The target was thioredoxin from the PVC group: MPGRIQEAGANEFDSIVASGVVLVDFWAQWCGPCLMQIPILEKVAQKWGDRVKFVKVNVDQNTSIAARHGIRSIPILLLYKDGRVVRQLVGVQSETALDSVLEAVTAAGS

The starting antibody Fv, numbered sequentially along each chain, was: VH: QVQLQESGPGLVAPSQSLSITCTVSGFSLTDYAVNWVRQPPGKGLEWLGMIRGSGFTAYNSALKSRLSISKDNSKSQVFLKMNSLHTDDTARYYCARQSSKGMDYWGQGTTLTVSS VL: DIVLTQSPASLSASVGETVTITCRASGNVHGILAWYQQKQGKSPQLLVYSTSYLADGVPSRFSGSGSGTQYSLKINSLQPEDFGSYYCQHYWIFPFTFGGGTKLEIK

Here is the predicted structure of the unmutated complex.
């Protein structure tokens, strides 16, 4: 669903991030800054949804995914390109910061 | 139907330890964090701590040396232990589920009296 | 730790009146603040979350507002069932904290 943030779990995470540009938000219900980040991501997803997949992973429900990525604090955003992490963004990110990173990553290799 | 229910000893002597159990139903403890909150008679609410779906905990800064929160996911139970009890620990103790909307479901609470 | 200071500590009002309860935070809580209602002898119930959103089943006469360090709960046209205690609570960062509470009594 372009323009929407998809929830992902252990069963589908690897296939989701395997191709294209994917922004992954690691969050939990108890994390105030994570809750602040979600509406910002929803706005960015409306703008970029045709070119970037937006995914969120609940770290309490998916401890194996969090451990595999060395997630020690949240919120953290990981930006994948074709199955590889190309950016790590720690803490709450503004719409402007996200636009800049996505422009840089989507512009390469045409 | 989401439910939480506390059970505890009721009356405990000073310097002893408290153990209270929160039994939950209608949700998984791996999916939601659970808070402990207490209320002394005629007084306000005090957050004690939380156990996350992952099992990691956070505690009230003033009480953390005396508090331990643990859980058994397969039994749907969360445990609060408090050591070195004082009469000031007399209160009603609640467990409450944490969601992105705050503490959306509460137990009925159980009363602890700390008295000689 | 972020300290929440509620005012007033107690308040007497009549059915039909409008009241406002305030909550001041010692640090920015970024709108991640809830209000709970507690009727005599009962468990607290979630009333408002994220500053201004009503929990399920809460009447529209309740409204929350604020930003940064200043927050309010407004109750329009008080009903008999609205008397009790009200607590603000932030869930921005650990430790979570409650305000000292406001007891709303019938005049």
């Amino acid at each position: 669903m372009p323009g929407r943030i998809q929830e992902a779990g252990a069963n589908e995470f690897d296939s989701i991030v395997a191709s294209g540009v994917v922004l992954v938000d690691f969050w939990a219900q108890w994390c105030g800054p994570c809750l602040m980040q979600i509406p910002i991501l929803e706005k960015v997803a409306q703008k970029w949804g045709d070119r970037v997949k937006f995914v969120k992973v609940n770290v309490d429900q998916n401890t194996s995914i969090a451990a595999r990525h060395g997630i020690r604090s949240i919120p953290i955003l990981l930006l994948y390109k074709d199955g590889r992490v190309v950016r790590q963004l720690v803490g709450v990110q503004s719409e402007t910061a996200l636009d800049s990173v996505l422009e840089a990553v989507t512009a390469a290799g045409s | 139907q989401v439910q939480l229910q506390e059970s505890g000893p009721g009356l405990v002597a000073p310097s002893q330890s408290l153990s209270i159990t929160c039994t939950v139903s209608g949700f998984s403890l791996t999916d939601y964090a659970v808070n402990w909150v207490r209320q002394p008679p005629g007084k306000g609410l005090e957050w004690l701590g939380m156990i996350r779906g992952s099992g990691f905990t956070a505690y009230n800064s003033a009480l953390k040396s005396r508090l331990s929160i643990s859980k058994d996911n397969s039994k749907s139970q969360v445990f609060l232990k408090m050591n070195s009890l004082h009469t000031d620990d007399t209160a009603r103790y609640y467990c409450a589920r944490q969601s992105s909307k705050g503490m959306d479901y509460w137990g009925q609470g159980t009363t602890l009296t700390v008295s000689s | 730790d972020i300290v929440l200071t509620q005012s007033p500590a107690s308040l007497s009002a009549s059915v039909g009146e409008t009241v406002t309860i305030t909550c001041r935070a010692s640090g920015n809580v970024h709108g991640i603040l809830a209000w709970y209602q507690q009727k005599q002898g009962k468990s607290p119930q979630l009333l408002v979350y994220s500053t201004s959103y009503l929990a399920d089943g809460v009447p529209s006469r309740f409204s929350g507002s604020g930003s940064g360090t200043q927050y309010s709960l407004k109750i329009n046209s008080l009903q008999p069932e609205d008397f009790g205690s009200y607590y603000c609570q932030h869930y921005w960062i650990f430790p979570f904290t409650f305000g000292g509470g406001t007891k709303l009594e019938i005049k």

All structures and outcomes here were computed, and none was confirmed by experiment.

## Mutant 1: light 91

Histidine in place of light Tyr91 was predicted to improve binding. In CDR-L3, the tyrosine had packed against the target's helical Leu35, whereas the smaller histidine only brushed target Trp30, Gly32 and Leu35. These lighter contacts did not explain the gain. The mutant became the working design.

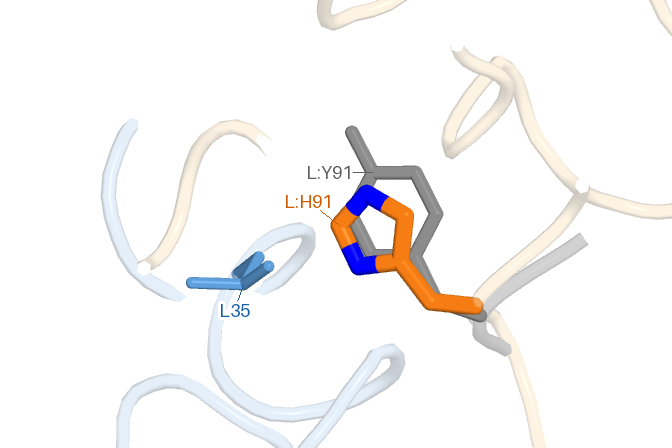
Histidine in place of light Tyr91 near target Leu35, with the old side chain gray, the new one orange and target residues blue. The close-ups each come from a single predicted structure, whose polar contacts are dashed; only those that persist from model to model count as bonds in the text.

## Mutant 2: heavy 99

Once arginine was introduced in place of heavy Ser99, the antibody became a much weaker binder in the prediction. The CDR-H3 serine had grazed target Gln29, and the mutant could not be placed reliably. A long, charged side chain may have been hard to accommodate here. The serine stayed.

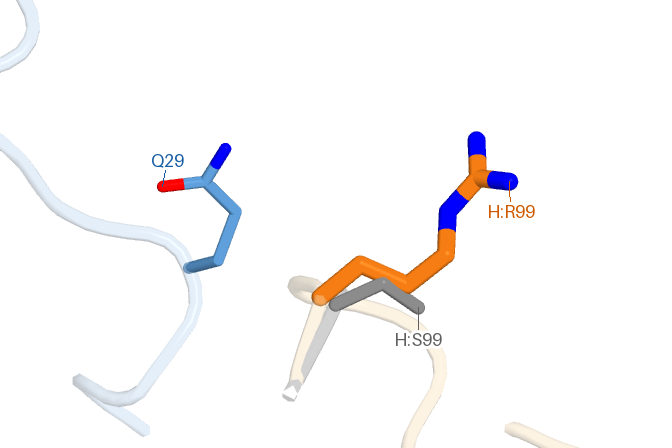
Arginine in place of heavy Ser99, overlaid on the earlier pose beside target Gln29.

## Mutant 3: heavy 52 and light 94

Our model estimated that glutamate in place of heavy Arg52, with asparagine in place of light Phe94, sharply diminished binding. Both original residues had rested against target Trp30, and no dependable pose emerged without them. Shorter polar groups plausibly covered its indole ring poorly, but neither change could be blamed alone. Both were dropped.

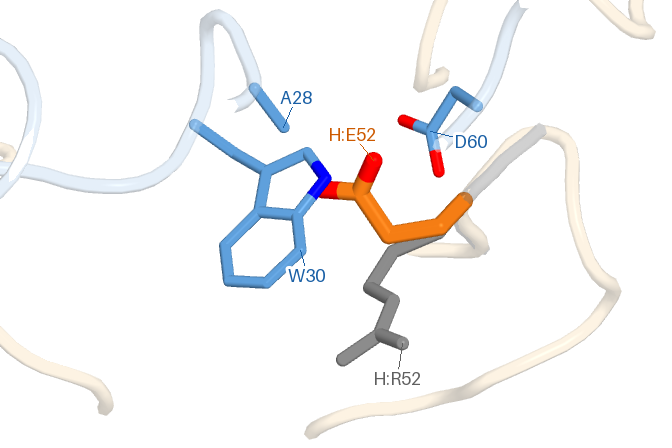
Glutamate in place of heavy Arg52, overlaid on the earlier pose near target Ala28, Trp30 and Asp60.

## Mutant 4: heavy 52

With isoleucine in place of heavy Arg52, predicted binding was roughly preserved. Isoleucine took over this CDR-H2 contact with target Trp30, suggesting that packing mattered more than positive charge. Heavy Asp31 lost its backbone hydrogen bond to target Gln61 at no evident net cost. The working design kept arginine.

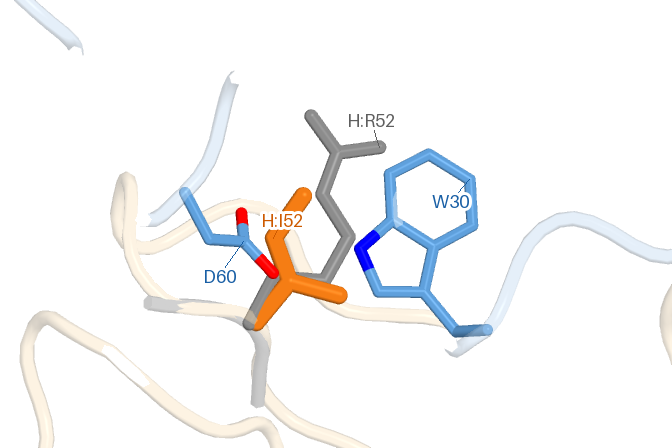
Isoleucine in place of heavy Arg52, with target Trp30 and Asp60.

## Mutant 5: heavy 32 and 100

With alanine in place of heavy Tyr32 and lysine in place of heavy Ser100, modelled binding deteriorated greatly. Both original residues had skimmed target Gln29, and the serine also Leu35. The mutant had no trustworthy pose, and the loss of a ring could not be separated from the arrival of a long, charged side chain. Neither change was kept.

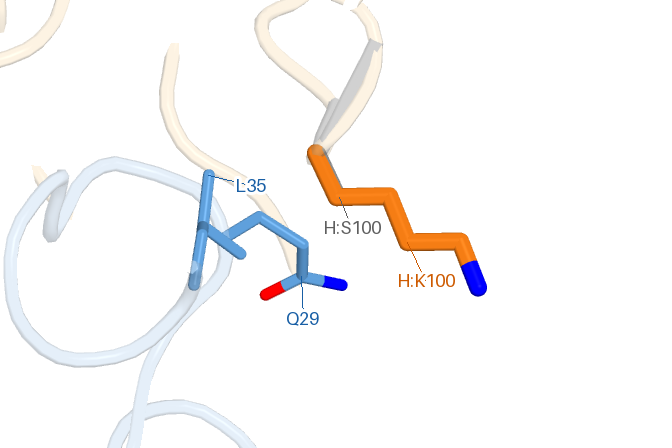
Lysine in place of heavy Ser100, overlaid on the earlier pose with target Gln29 and Leu35.

## Mutant 6: heavy 58 and light 93

The mutant with aspartate in place of heavy Ala58 and valine in place of light Ile93 surpassed the working design in predicted binding. Heavy position 58 made no consistent target contact before or after, and the shorter valine gave up isoleucine's packing against target Pro33. The contacts offered no explanation, and neither change was tested alone. Both were carried forward.

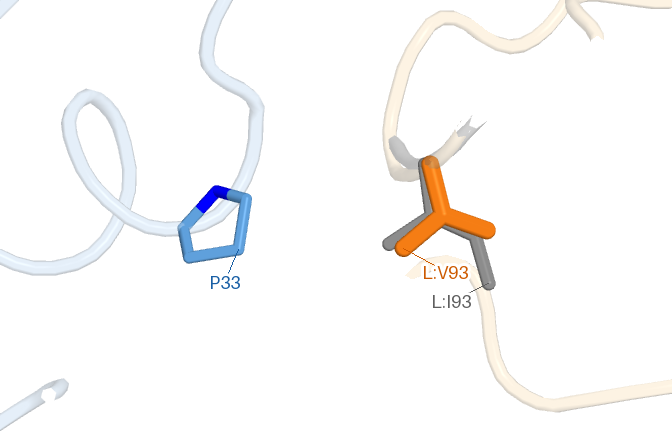
Valine in place of light Ile93, with target Pro33.

## Mutant 7: heavy 31

Isoleucine in place of heavy Asp31 was predicted to impair binding. It still lay against target Gln61, but the backbone hydrogen bond to that residue disappeared. Mutant 4 had tolerated losing this bond, so a greasy side chain beside a polar target loop may also have contributed. Aspartate remained in this CDR-H1 position.

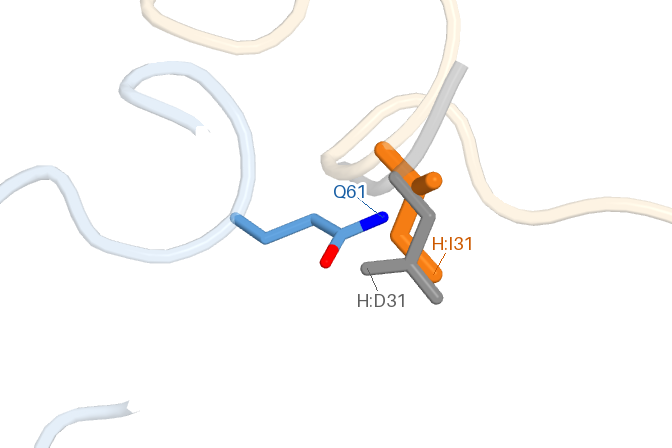
Isoleucine in place of heavy Asp31, with target Gln61.

## Mutant 8: heavy 53

Once lysine stood in place of heavy Gly53, the antibody was expected to be a far weaker binder. The glycine had just reached target Asp60, yet offering that acid a positive partner left no credible pose. CDR-H2 may have needed glycine's small size or backbone freedom. The change was discarded.

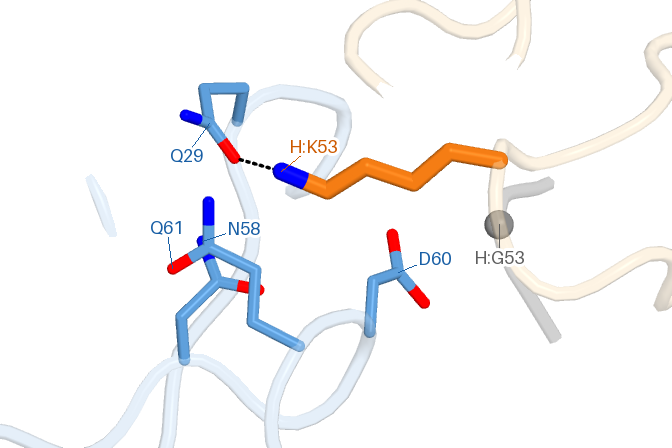
Lysine in place of heavy Gly53, with target Gln29, Asn58, Asp60 and Gln61.

## Mutant 9: heavy 54

Our model estimated that isoleucine in place of heavy Ser54 diminished binding. Serine had made glancing contact with target Asp60. Isoleucine leaned on target Thr63 instead, while light Ile32 lost its packing against target Gly32. The added bulk may have shifted the antibody, so serine was retained.

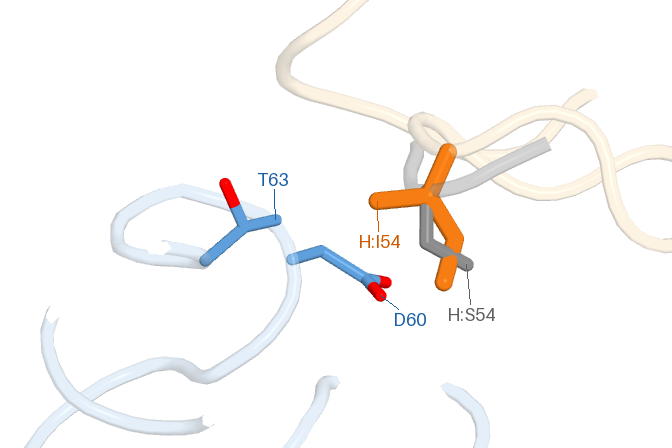
Isoleucine in place of heavy Ser54, with target Asp60 and Thr63.

## Mutant 10: heavy 33, glycine

With glycine in place of heavy Ala33, computed binding was essentially preserved. The CDR-H1 alanine had scarcely met target Trp30, and glycine made no lasting contact, so the methyl group apparently contributed little. The working design was unchanged.

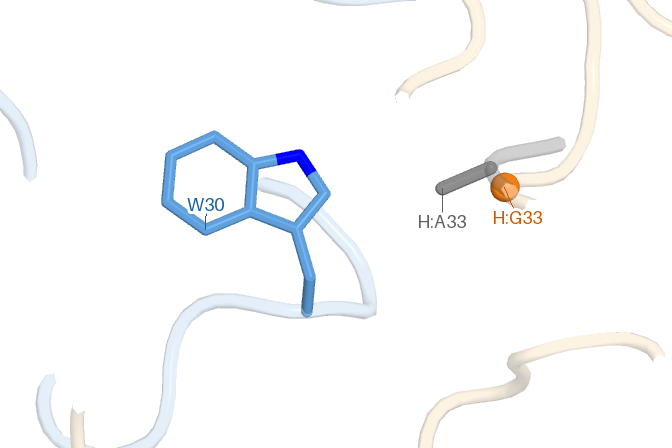
Glycine in place of heavy Ala33, with target Trp30.

## Mutant 11: heavy 33, glutamate

With glutamate in place of heavy Ala33, predicted binding deteriorated. Glutamate pressed more fully against target Trp30 but brought its negative charge close to target Asp60. Heavy Gln98 lost its own packing on Trp30, while heavy Asp31 gained a backbone hydrogen bond to target Gln29. Repulsion and displaced packing plausibly outweighed the additions. Alanine stayed.

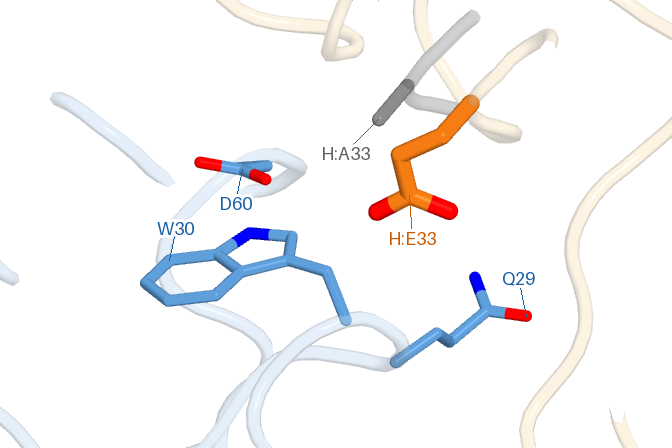
Glutamate in place of heavy Ala33, with target Gln29, Trp30 and Asp60.

## Mutant 12: heavy 32

The mutant with histidine in place of heavy Tyr32 was about level with the working design in modelled binding. Either ring only grazed target Gln29, suggesting that this marginal contact did not require tyrosine. The change was not adopted.

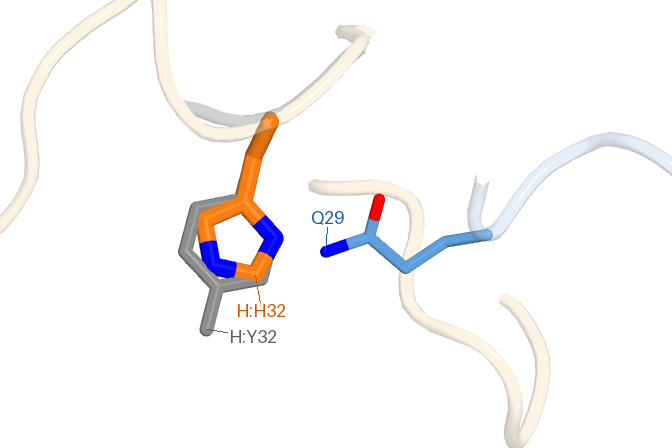
Histidine in place of heavy Tyr32, with target Gln29.

## Mutant 13: heavy 100

Threonine in place of heavy Ser100 was predicted to improve binding. By now the serine packed against target Leu35, and threonine extended that contact to target Trp27 and Gln29. Its extra methyl seemed to fill space while keeping the side chain compact. Heavy Asp31 gained a backbone hydrogen bond to target Gln29, although light Ile32 came away from target Gly32. Threonine joined the working design.

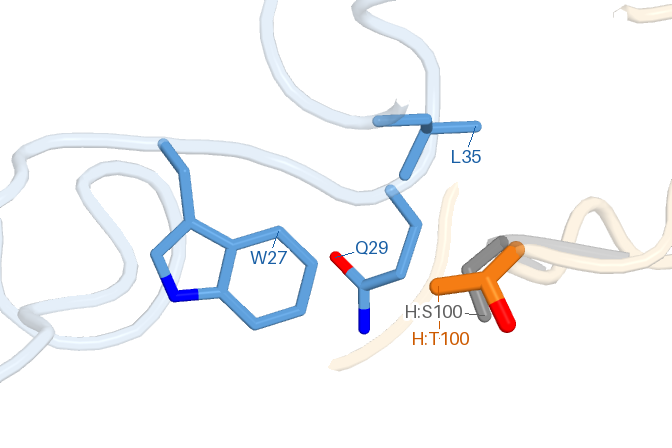
Threonine in place of heavy Ser100, with target Trp27, Gln29 and Leu35.

## Mutant 14: heavy 99

Once arginine was introduced in place of heavy Ser99, now beside Thr100, the antibody became a much weaker predicted binder. Like serine, arginine hardly touched target Gln29, but heavy Asp31 lost its backbone hydrogen bonds to target Gln29 and Gln61. Light Ile32 regained packing against target Gly32, and light His91 formed a backbone hydrogen bond with it. As in mutant 2, arginine seemed to disturb the overall fit, and it was dropped.

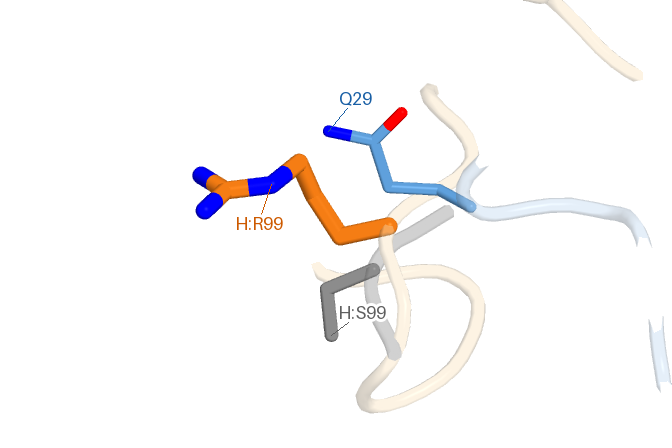
Arginine in place of heavy Ser99, with target Gln29.

## Mutant 15: heavy 31 and light 94

Our model estimated that arginine in place of heavy Asp31, with leucine in place of light Phe94, left binding about the same. Arginine added a salt bridge to target Glu7, kept the backbone bond to target Gln29, and still packed and hydrogen-bonded with target Gln61, though no longer through the backbone. Leucine maintained the contact with target Trp30, and heavy Ser54 settled against target Asp60. These additions brought no net advantage, and neither change was kept.

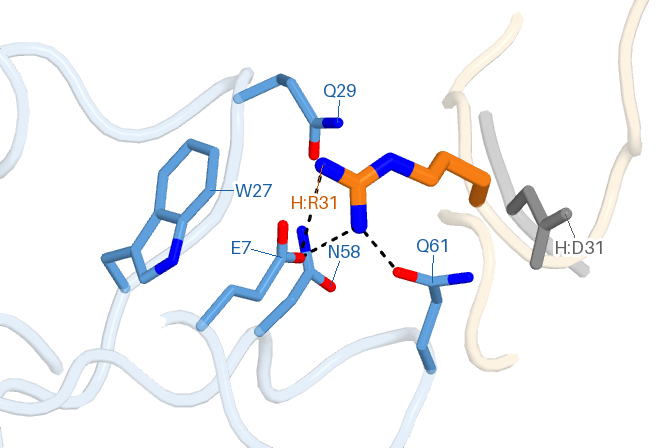
Arginine in place of heavy Asp31, with target Glu7, Trp27, Gln29, Asn58 and Gln61.

## Mutant 16: light 94

With leucine alone in place of light Phe94, predicted binding was broadly preserved. Leucine covered target Trp30 as phenylalanine had, and heavy Ser54 again met target Asp60. A hydrophobic side chain apparently sufficed without an aromatic ring. The comparison also suggested that arginine had added little in mutant 15. Phenylalanine stayed.

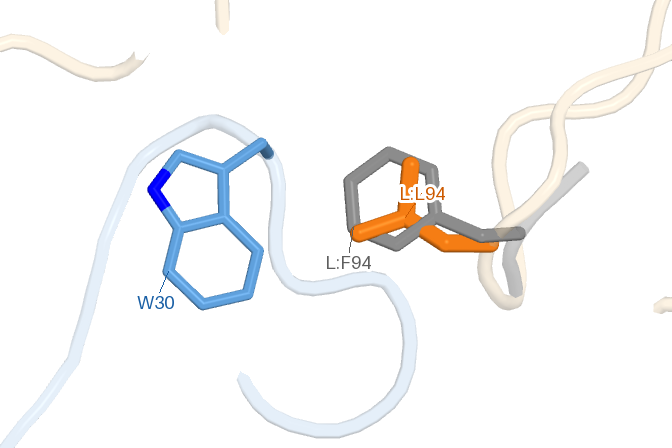
Leucine in place of light Phe94, with target Trp30.

## Mutant 17: light 91 and 94

With leucine in place of light His91 and tryptophan in place of light Phe94, computed binding deteriorated steeply. Leucine brushed target Trp30 and Gly32 but no longer Leu35, which light Ile32 also lost. Tryptophan failed to maintain phenylalanine's contact with target Trp30. It may have been too large, though the changes could not be judged separately. Both were discarded.

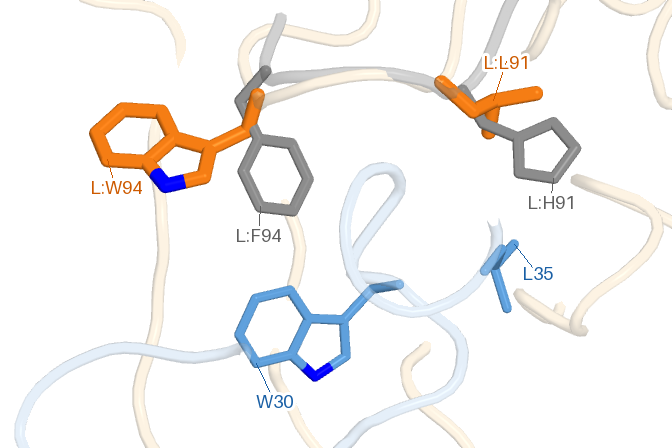
Leucine in place of light His91 and tryptophan in place of light Phe94, with target Trp30 and Leu35.

## Mutant 18: light 92

The mutant with asparagine in place of light Trp92 fell far below the working design in predicted binding. The tryptophan had covered target Gly32, Pro33 and Met36 and formed a backbone-to-backbone hydrogen bond with Gly32. Asparagine merely skimmed Pro33. Heavy Asp31 traded its backbone bonds and packing for a different hydrogen bond to target Gln61, while heavy Tyr32 and Ala33 closed on target Gln29 and Trp30, respectively. The broad ring had apparently anchored CDR-L3 to the helix, and it was retained.

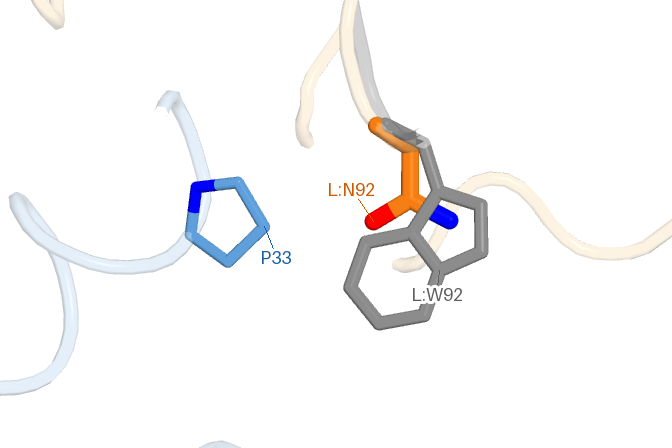
Asparagine in place of light Trp92 near target Pro33, with the earlier antibody overlaid on the new pose.

## The final design

The best design was mutant 13, which carried heavy Asp58 and Thr100 with light His91 and Val93: VH: QVQLQESGPGLVAPSQSLSITCTVSGFSLTDYAVNWVRQPPGKGLEWLGMIRGSGFTDYNSALKSRLSISKDNSKSQVFLKMNSLHTDDTARYYCARQSTKGMDYWGQGTTLTVSS VL: DIVLTQSPASLSASVGETVTITCRASGNVHGILAWYQQKQGKSPQLLVYSTSYLADGVPSRFSGSGSGTQYSLKINSLQPEDFGSYYCQHHWVFPFTFGGGTKLEIK

It was predicted to bind far better than the starting antibody, with moderate confidence in the modelled interface.

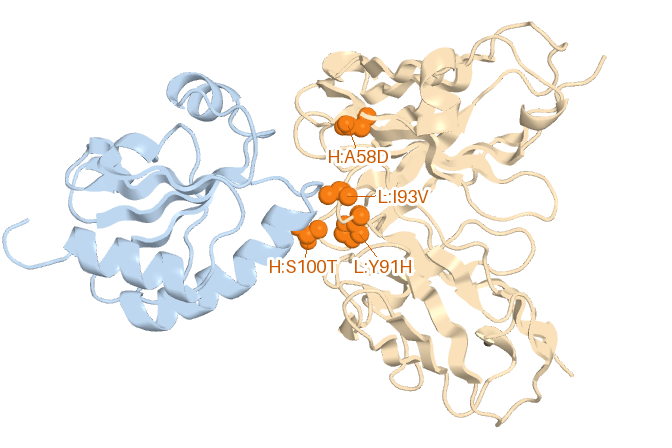
The final complex, with the target pale blue, the antibody pale orange and the changed side chains as orange spheres.

## What the predictions favored

The predictions favored enclosing target Trp30 with heavy Met50, Arg52 and Gln98 and light Phe94 and Phe96. Nonpolar surface seemed to matter most, since isoleucine served at heavy 52 and leucine at light 94. On the target helix, they favored the large ring of light Trp92, flanked by light His30 on Met36 and light Ile32 on Leu35. Histidine outperformed tyrosine at light 91, for unclear reasons.

Compact threonine was preferred at heavy 100, against target Trp27, Gln29 and Leu35. Heavy 31 did best with a polar residue able to hydrogen-bond with target Gln29 and Gln61. The predictions argued against long or bulky replacements at heavy 53, 54 and 99, an acid at heavy 33 near target Asp60, and a small polar residue at light 92.